User: The target is a DNA-binding transcriptional regulator of the ArsR family, from Alphaproteobacteria.

Target sequence: MTSPDPEAGDQQREAVALEALSALGQSTRLRIFRHLVTMAPEPQPAGGIADALGCLQNTLSTHLAILARAGLITGARDGRSILYAANFDGMRSLVNYLLEDCCAGRPEVCAPVFQQLEKGCGCAPAAPAARI

Starting minibinder sequence: SREYFIETLKEIIKELKKRIPPEDKKSQSIFKQILNVLEMAKEAKSEKKFYFLILMALAKIMKIARMIGDKEINQAADNLIRPAFYIFLKKLFG

A model of the two together, with the target as the first chain:
């Protein structure tokens, strides 16, 4: 790979992040990913995932494919089964993209996020910040 | 441990400071943000907040590394991100 064009590299990083966000933007896929993170490092067969989520195994195949295509999980054959695991490298890329510009040197911008991370209370935020 | 991440982060920051061109105002501004994030991490009360702040500092370090073309700093930050990220996600979802 030759030296990346900085603008092309930023566009590629954005495209990767958008695919990951789209993959996680559905409740079943978010539950699958959270389950696989919890079970890490032990890979899980689709039947085990289905049992944990209380759903039918055949409803998961499309969801698993979407997560795998986005690089958020991996699948490896073990005989006739595929074993799935969270791909921390793929999720790391998304999180780095989101965090590299966070707060912009003004801690008050992130104070509500930090308060949520201090506690697991699940309280709704008072008001959303304006998008700029 | 928290001490491991703080001490390793400090070493990366020390090397990064040497490598940022003095006239690169954008990288210098991000570097100040990294120092602020490190101080917040030292005072974080919860493990989730601590590892979130470590990841934020490392993401900003990697941004500077890309801007100045320093693969060594990028790799050092990436080596620390991997265990921090694993711990953060386990605490967030576990």

All structures and binding outcomes here are computed from models of the complex, not measured.

In the first round, is the predicted effect of the binder mutation F85Y positive, negative or null?

Reply: Null, so the starting design stays. F85, on the binder's fourth helix, rests against the target's F88, M91, R92 and V95. Tyrosine keeps R92 and V95 and adds hydrogen bonds to N96 and the backbone of R92, but leaves F88 and M91. The binder's L89 also shifts from the target's F33 and V37 toward M91. The new polar contacts may just offset the lost nonpolar ones.

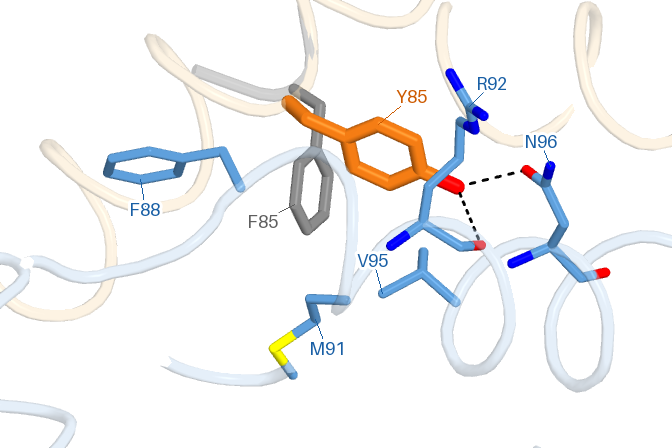
F85Y near the target's F88, M91, R92, V95 and N96, with the old side chain gray, the new one orange and target residues blue. The close-ups each come from a single predicted structure, whose polar contacts are dashed; the text follows the consensus of the predictions, so the two can differ.

User: Is K63M a neutral change as far as predicted binding goes?

Reply: No, it is highly detrimental. K63, on the binder's third helix, lies against the target's E100 and forms a salt bridge with D101. Methionine has a similar reach but no charge, which probably suits this acidic patch poorly. The mutant cannot be placed reliably on the target, so its contacts are unknown.

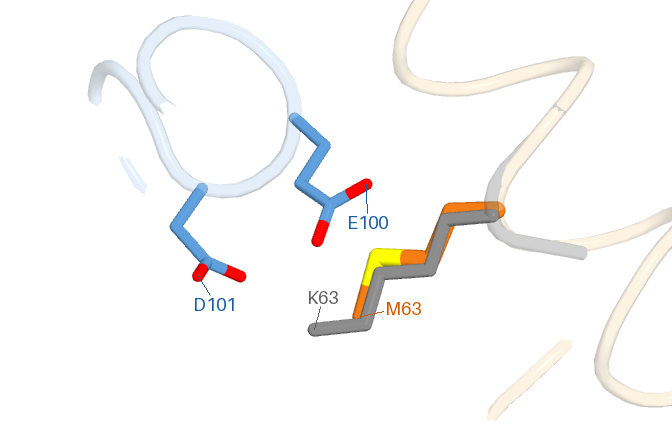
K63M, shown with the target's E100 and D101.

User: What is the expected outcome of Q33N relative to the best design so far?

Reply: Likely comparable, and it is not kept. Q33, on the binder's second helix, touches A104 and G105 in a target loop. The shorter asparagine reaches only G105, which suggests that the A104 contact contributes little.

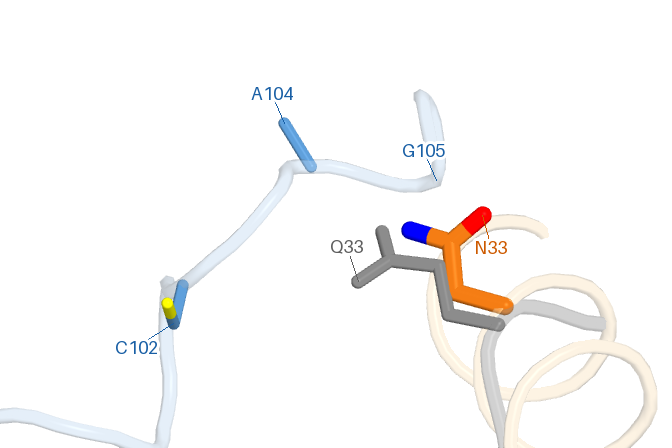
Q33N beside the target's C102, A104 and G105.

User: Does K63L give the target a stronger partner in the models?

Reply: No, a much weaker one. Leucine cannot reproduce the lysine's salt bridge to the target's D101, and again no dependable binding arrangement emerges. With both a flexible and a branched nonpolar replacement faring badly, the positive charge beside the target's E100 and D101 looks like the important feature.

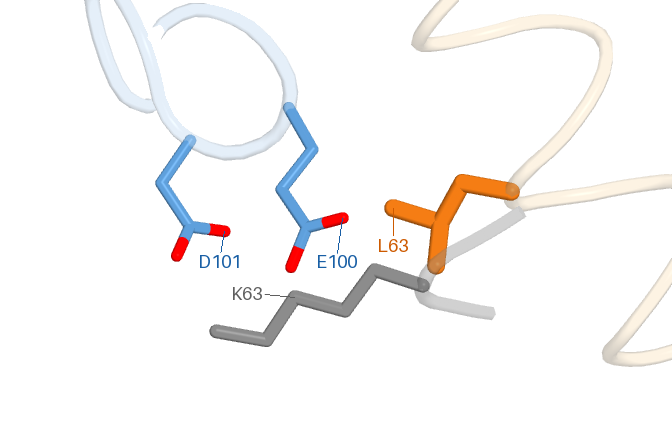
K63L, shown with the target's E100 and D101.

User: Suppose G94N is introduced. Is binding predicted to drop?

Reply: No, it is predicted to stay level, and glycine remains. This is the binder's last residue, and it only grazes the target's T38 as either glycine or asparagine. Elsewhere, the binder's S46 loses a contact with the target's E118, at no evident cost.

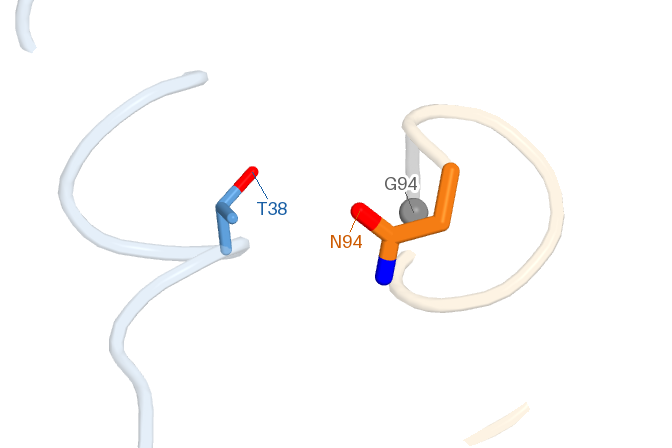
G94N next to the target's T38.

User: What's the likely effect of F85I?

Reply: Likely a large gain in binding, and this becomes the best design so far. Isoleucine meets the same target residues as phenylalanine: F88, M91, R92 and V95. The differences appear around it. The binder's L55 now reaches the target's V95, its D78 settles against the target's R92, and its R82 lies against the target's D89 while moving away from the like charge of R92. A compact, branched side chain may let the helices seat more closely than an aromatic ring does.

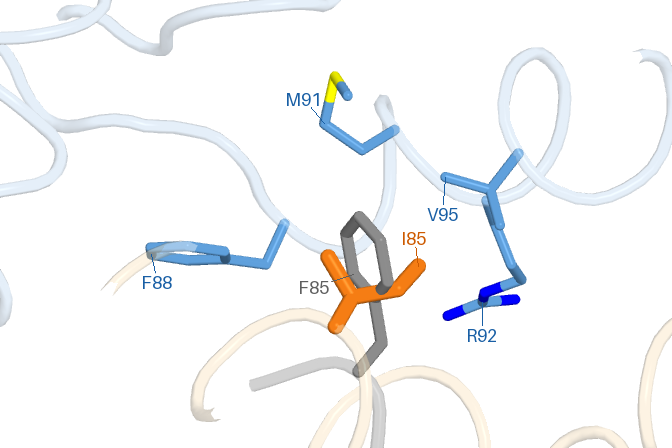
F85I among the target's F88, M91, R92 and V95.

User: With I85 in place, is the modelled effect of F93Q positive, negative or null?

Reply: Strongly negative, so F93 stays. Near the end of the binder's fourth helix, its ring nestles against the target's F33, R34 and V37. Glutamine trades that for hydrogen bonds to T38 and the backbone of R34. The binder's Y86 picks up the target's A40, but its L89, R82 and S46 lose contacts with the target's F33, D89 and C121, respectively. Hydrogen bonds seem a poor substitute for covering this largely nonpolar patch.

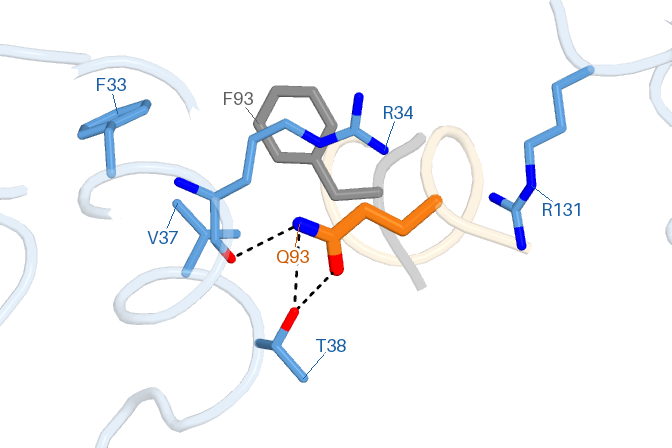
F93Q with the target's F33, R34, V37, T38 and R131.

User: Is K49E expected to be neutral for binding?

Reply: No, it is detrimental and is set aside. K49, early in the binder's third helix, lies along the target's F114 and E118 and forms a salt bridge with the latter. Glutamate keeps only F114. The binder's S46 gains a hydrogen bond to the target's E118, but loses one to the backbone of L117, along with its C121 contact. The cost could come from the missing salt bridge or from putting a negative charge near E118.

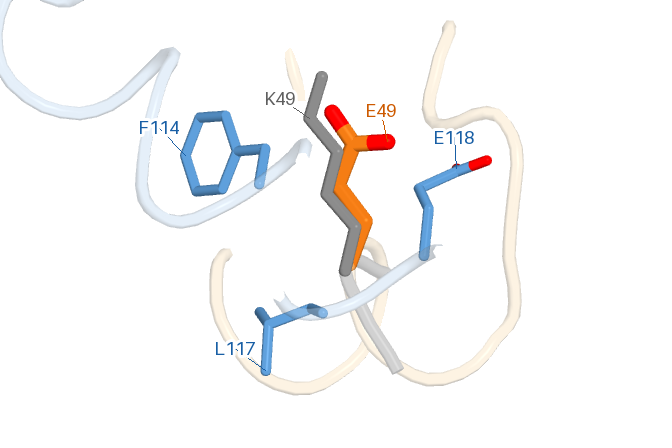
K49E beside the target's F114, L117 and E118.

User: How is I81G expected to compare with the best design so far?

Reply: Likely improved, and it is carried forward alongside I85. I81, on the binder's fourth helix, leans on the target's R92, which glycine hardly reaches. The binder's D78, R82 and S46 lose close contact with the target's R92, D89 and C121, respectively, and R82 again sits near the like charge of R92. These changes don't explain the gain, especially as glycine usually destabilizes a helix. Relief of crowding around R92 is only a possibility.

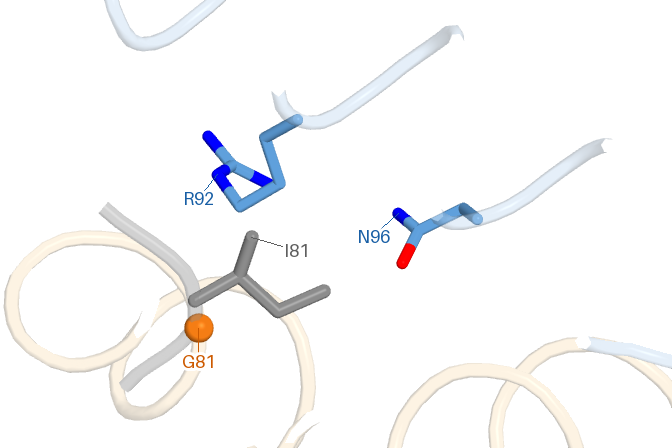
I81G near the target's R92 and N96.

User: Does N36T make a stronger partner for the target, going by the predictions?

Reply: No, an equivalent one, so it is not adopted. N36, on the binder's second helix, has no consistent contact with the target. Threonine brings a methyl group and touches the target's P107, but this small addition appears to count for little.

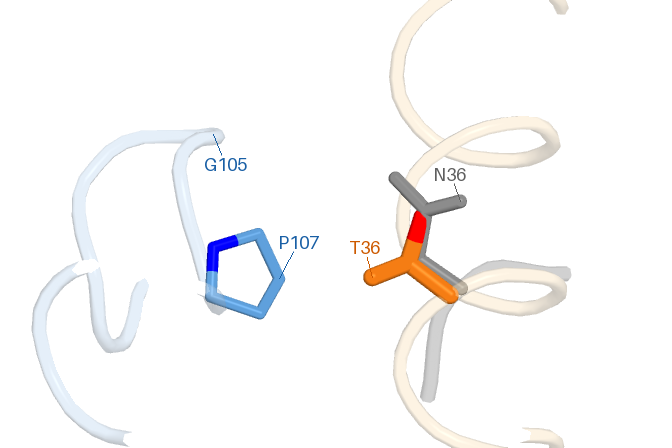
N36T near the target's G105 and P107.

User: Suppose I85F restores the original phenylalanine, now with G81 present. Is binding predicted to drop?

Reply: Yes, it is predicted to drop, and I85 stays. In this design isoleucine touches the target's F88, R92 and V95. Phenylalanine adds M91, but the binder's L55 loses the target's V95 and its L89 loses M91. The L55 contact arrived with isoleucine and leaves with it, supporting the idea that the smaller residue lets its neighbors fit better.

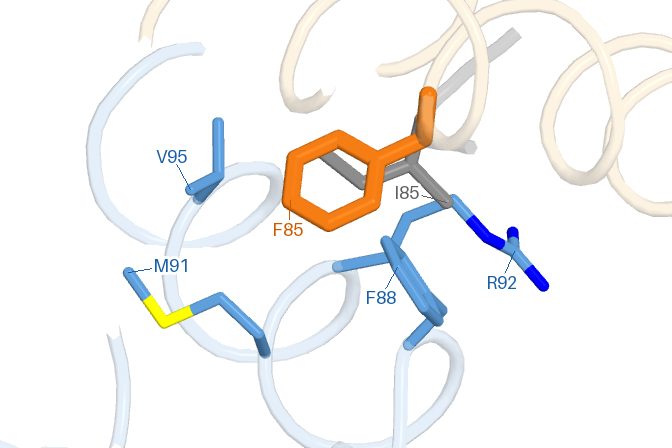
I85F among the target's F88, M91, R92 and V95.

User: What's the likely effect of R66S?

Reply: Likely a large loss in binding, so R66 stays. From the binder's third helix, it forms a salt bridge with the target's E100 and lies against the target's R13, despite their like charges. Serine is too short to keep steady contact with either. The arginine's interactions appear to outweigh any repulsion from R13.

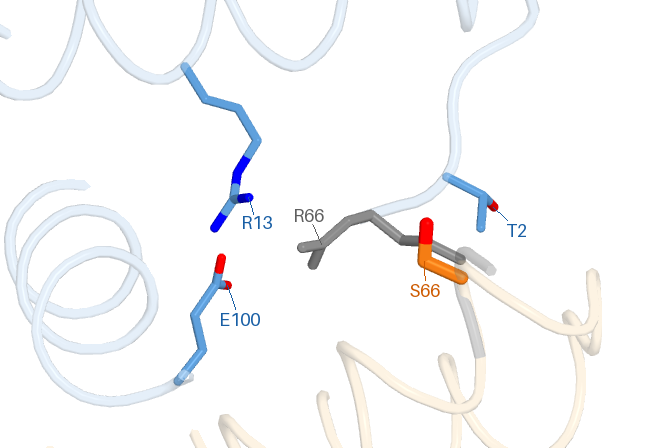
R66S with the target's T2, R13 and E100.

User: Is the computed effect of K49F positive, negative or null?

Reply: Null, and lysine is retained. Phenylalanine gives up the salt bridge to the target's E118 but lies against F114, L117 and E118, while the binder's M56 gains contact with the target's F114. So the salt bridge is not essential, perhaps because nonpolar contact can replace it. Glutamate at this position offered no such replacement and brought an unfavorable charge.

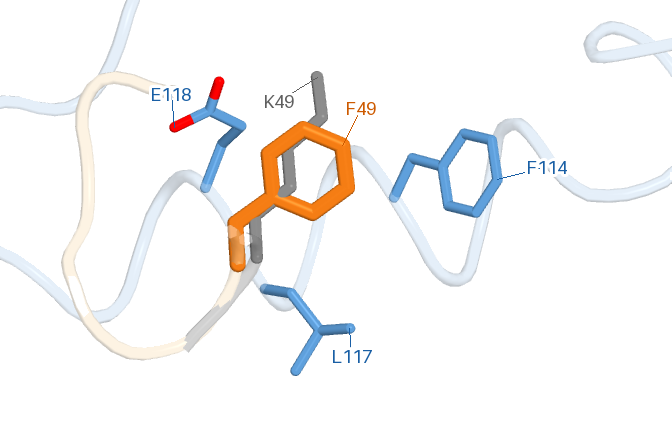
K49F beside the target's F114, L117 and E118.

User: Is R66D neutral as far as modelled binding goes?

Reply: No, it is very detrimental and is discarded. Aspartate might in principle pair with the target's R13, but it makes no lasting target contact, and the salt bridge to the target's E100 is gone. Since uncharged serine is also far worse, losing arginine's reach and positive charge is a likelier explanation than repulsion alone.

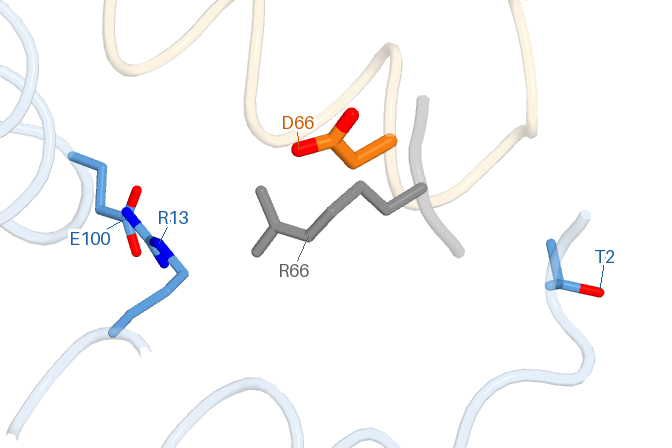
R66D with the target's T2, R13 and E100.

User: What outcome is expected for K91Q against the best design so far?

Reply: Likely comparable, so nothing changes. Position 91 is on the binder's fourth helix, but neither lysine nor glutamine engages the target consistently. Removing a charge seems harmless where it has no steady partner.

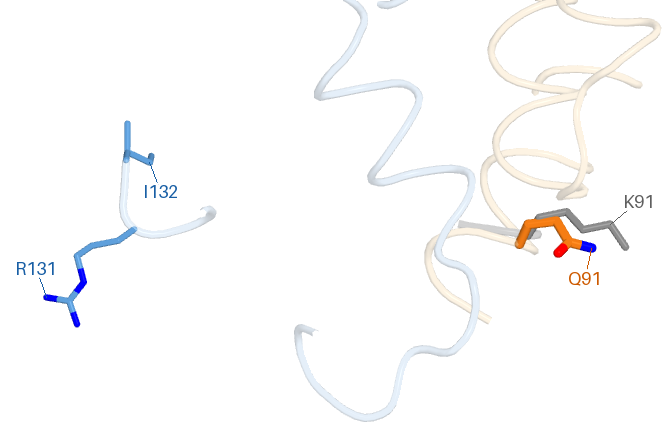
K91Q near the target's R131 and I132.

User: Is A41I predicted to give the target a stronger partner?

Reply: No, an equivalent one, and alanine stays. At this spot on the binder's second helix, neither residue makes regular contact with the target, so the extra nonpolar bulk probably has nothing to offer the interface.

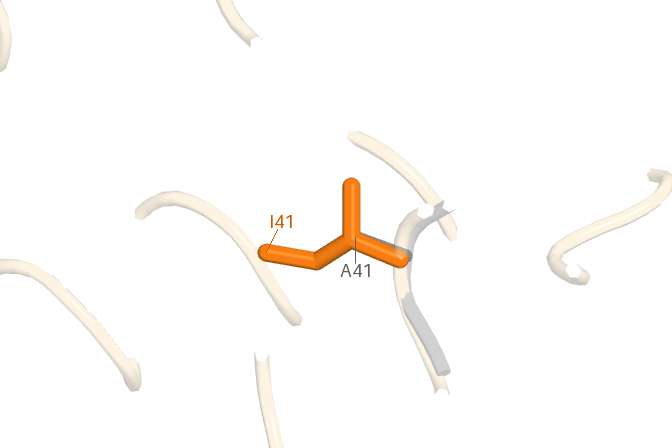
A41I, with no target residue close enough to be drawn.

User: Which design is best overall, and what does this target want from a binder?

Reply: The best design carries F85I and I81G. It is predicted to bind far better than the start, with a confidently modelled interface.

Final sequence: SREYFIETLKEIIKELKKRIPPEDKKSQSIFKQILNVLEMAKEAKSEKKFYFLILMALAKIMKIARMIGDKEINQAADNLGRPAIYIFLKKLFG

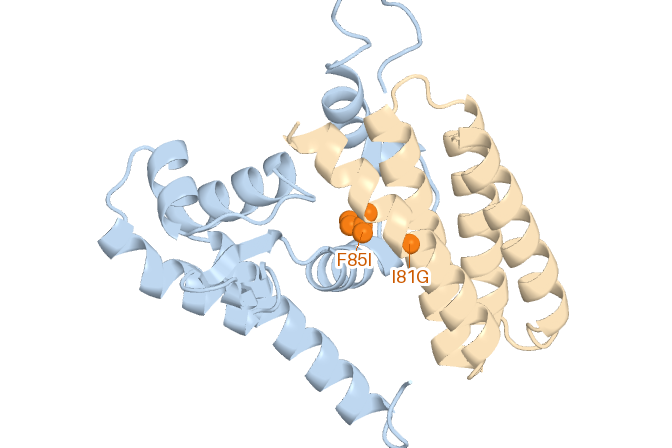
The whole final complex, with the target pale blue, the binder pale orange and side chains that differ from the start as orange spheres.

The predictions favor an interface carried mainly by the binder's third and fourth helices. On the third, they favor long, positively charged side chains facing the target's acidic patch: K63 for D101 and R66 for E100. Binder position 49 accepts lysine or phenylalanine beside the target's F114 and E118. The binder's F52 and L53 also cover the target's F114, and its K60 and K90 hydrogen-bond to the target's backbone, though none of these is varied here.

On the fourth helix, the predictions favor compact, nonpolar isoleucine at 85 against the target's F88, R92 and V95, and phenylalanine at 93 against the target's F33, R34 and V37. They prefer glycine to isoleucine at 81, for unclear reasons. The mutations tried at binder positions 33, 36, 41, 91 and 94 make little difference.

For predicted binding, the things to avoid in the binder are nonpolar replacements at 63, short neutral or acidic residues at 66, a negative charge at 49, an aromatic ring at 85, and trading the ring at 93 for a polar side chain, even one that makes new hydrogen bonds.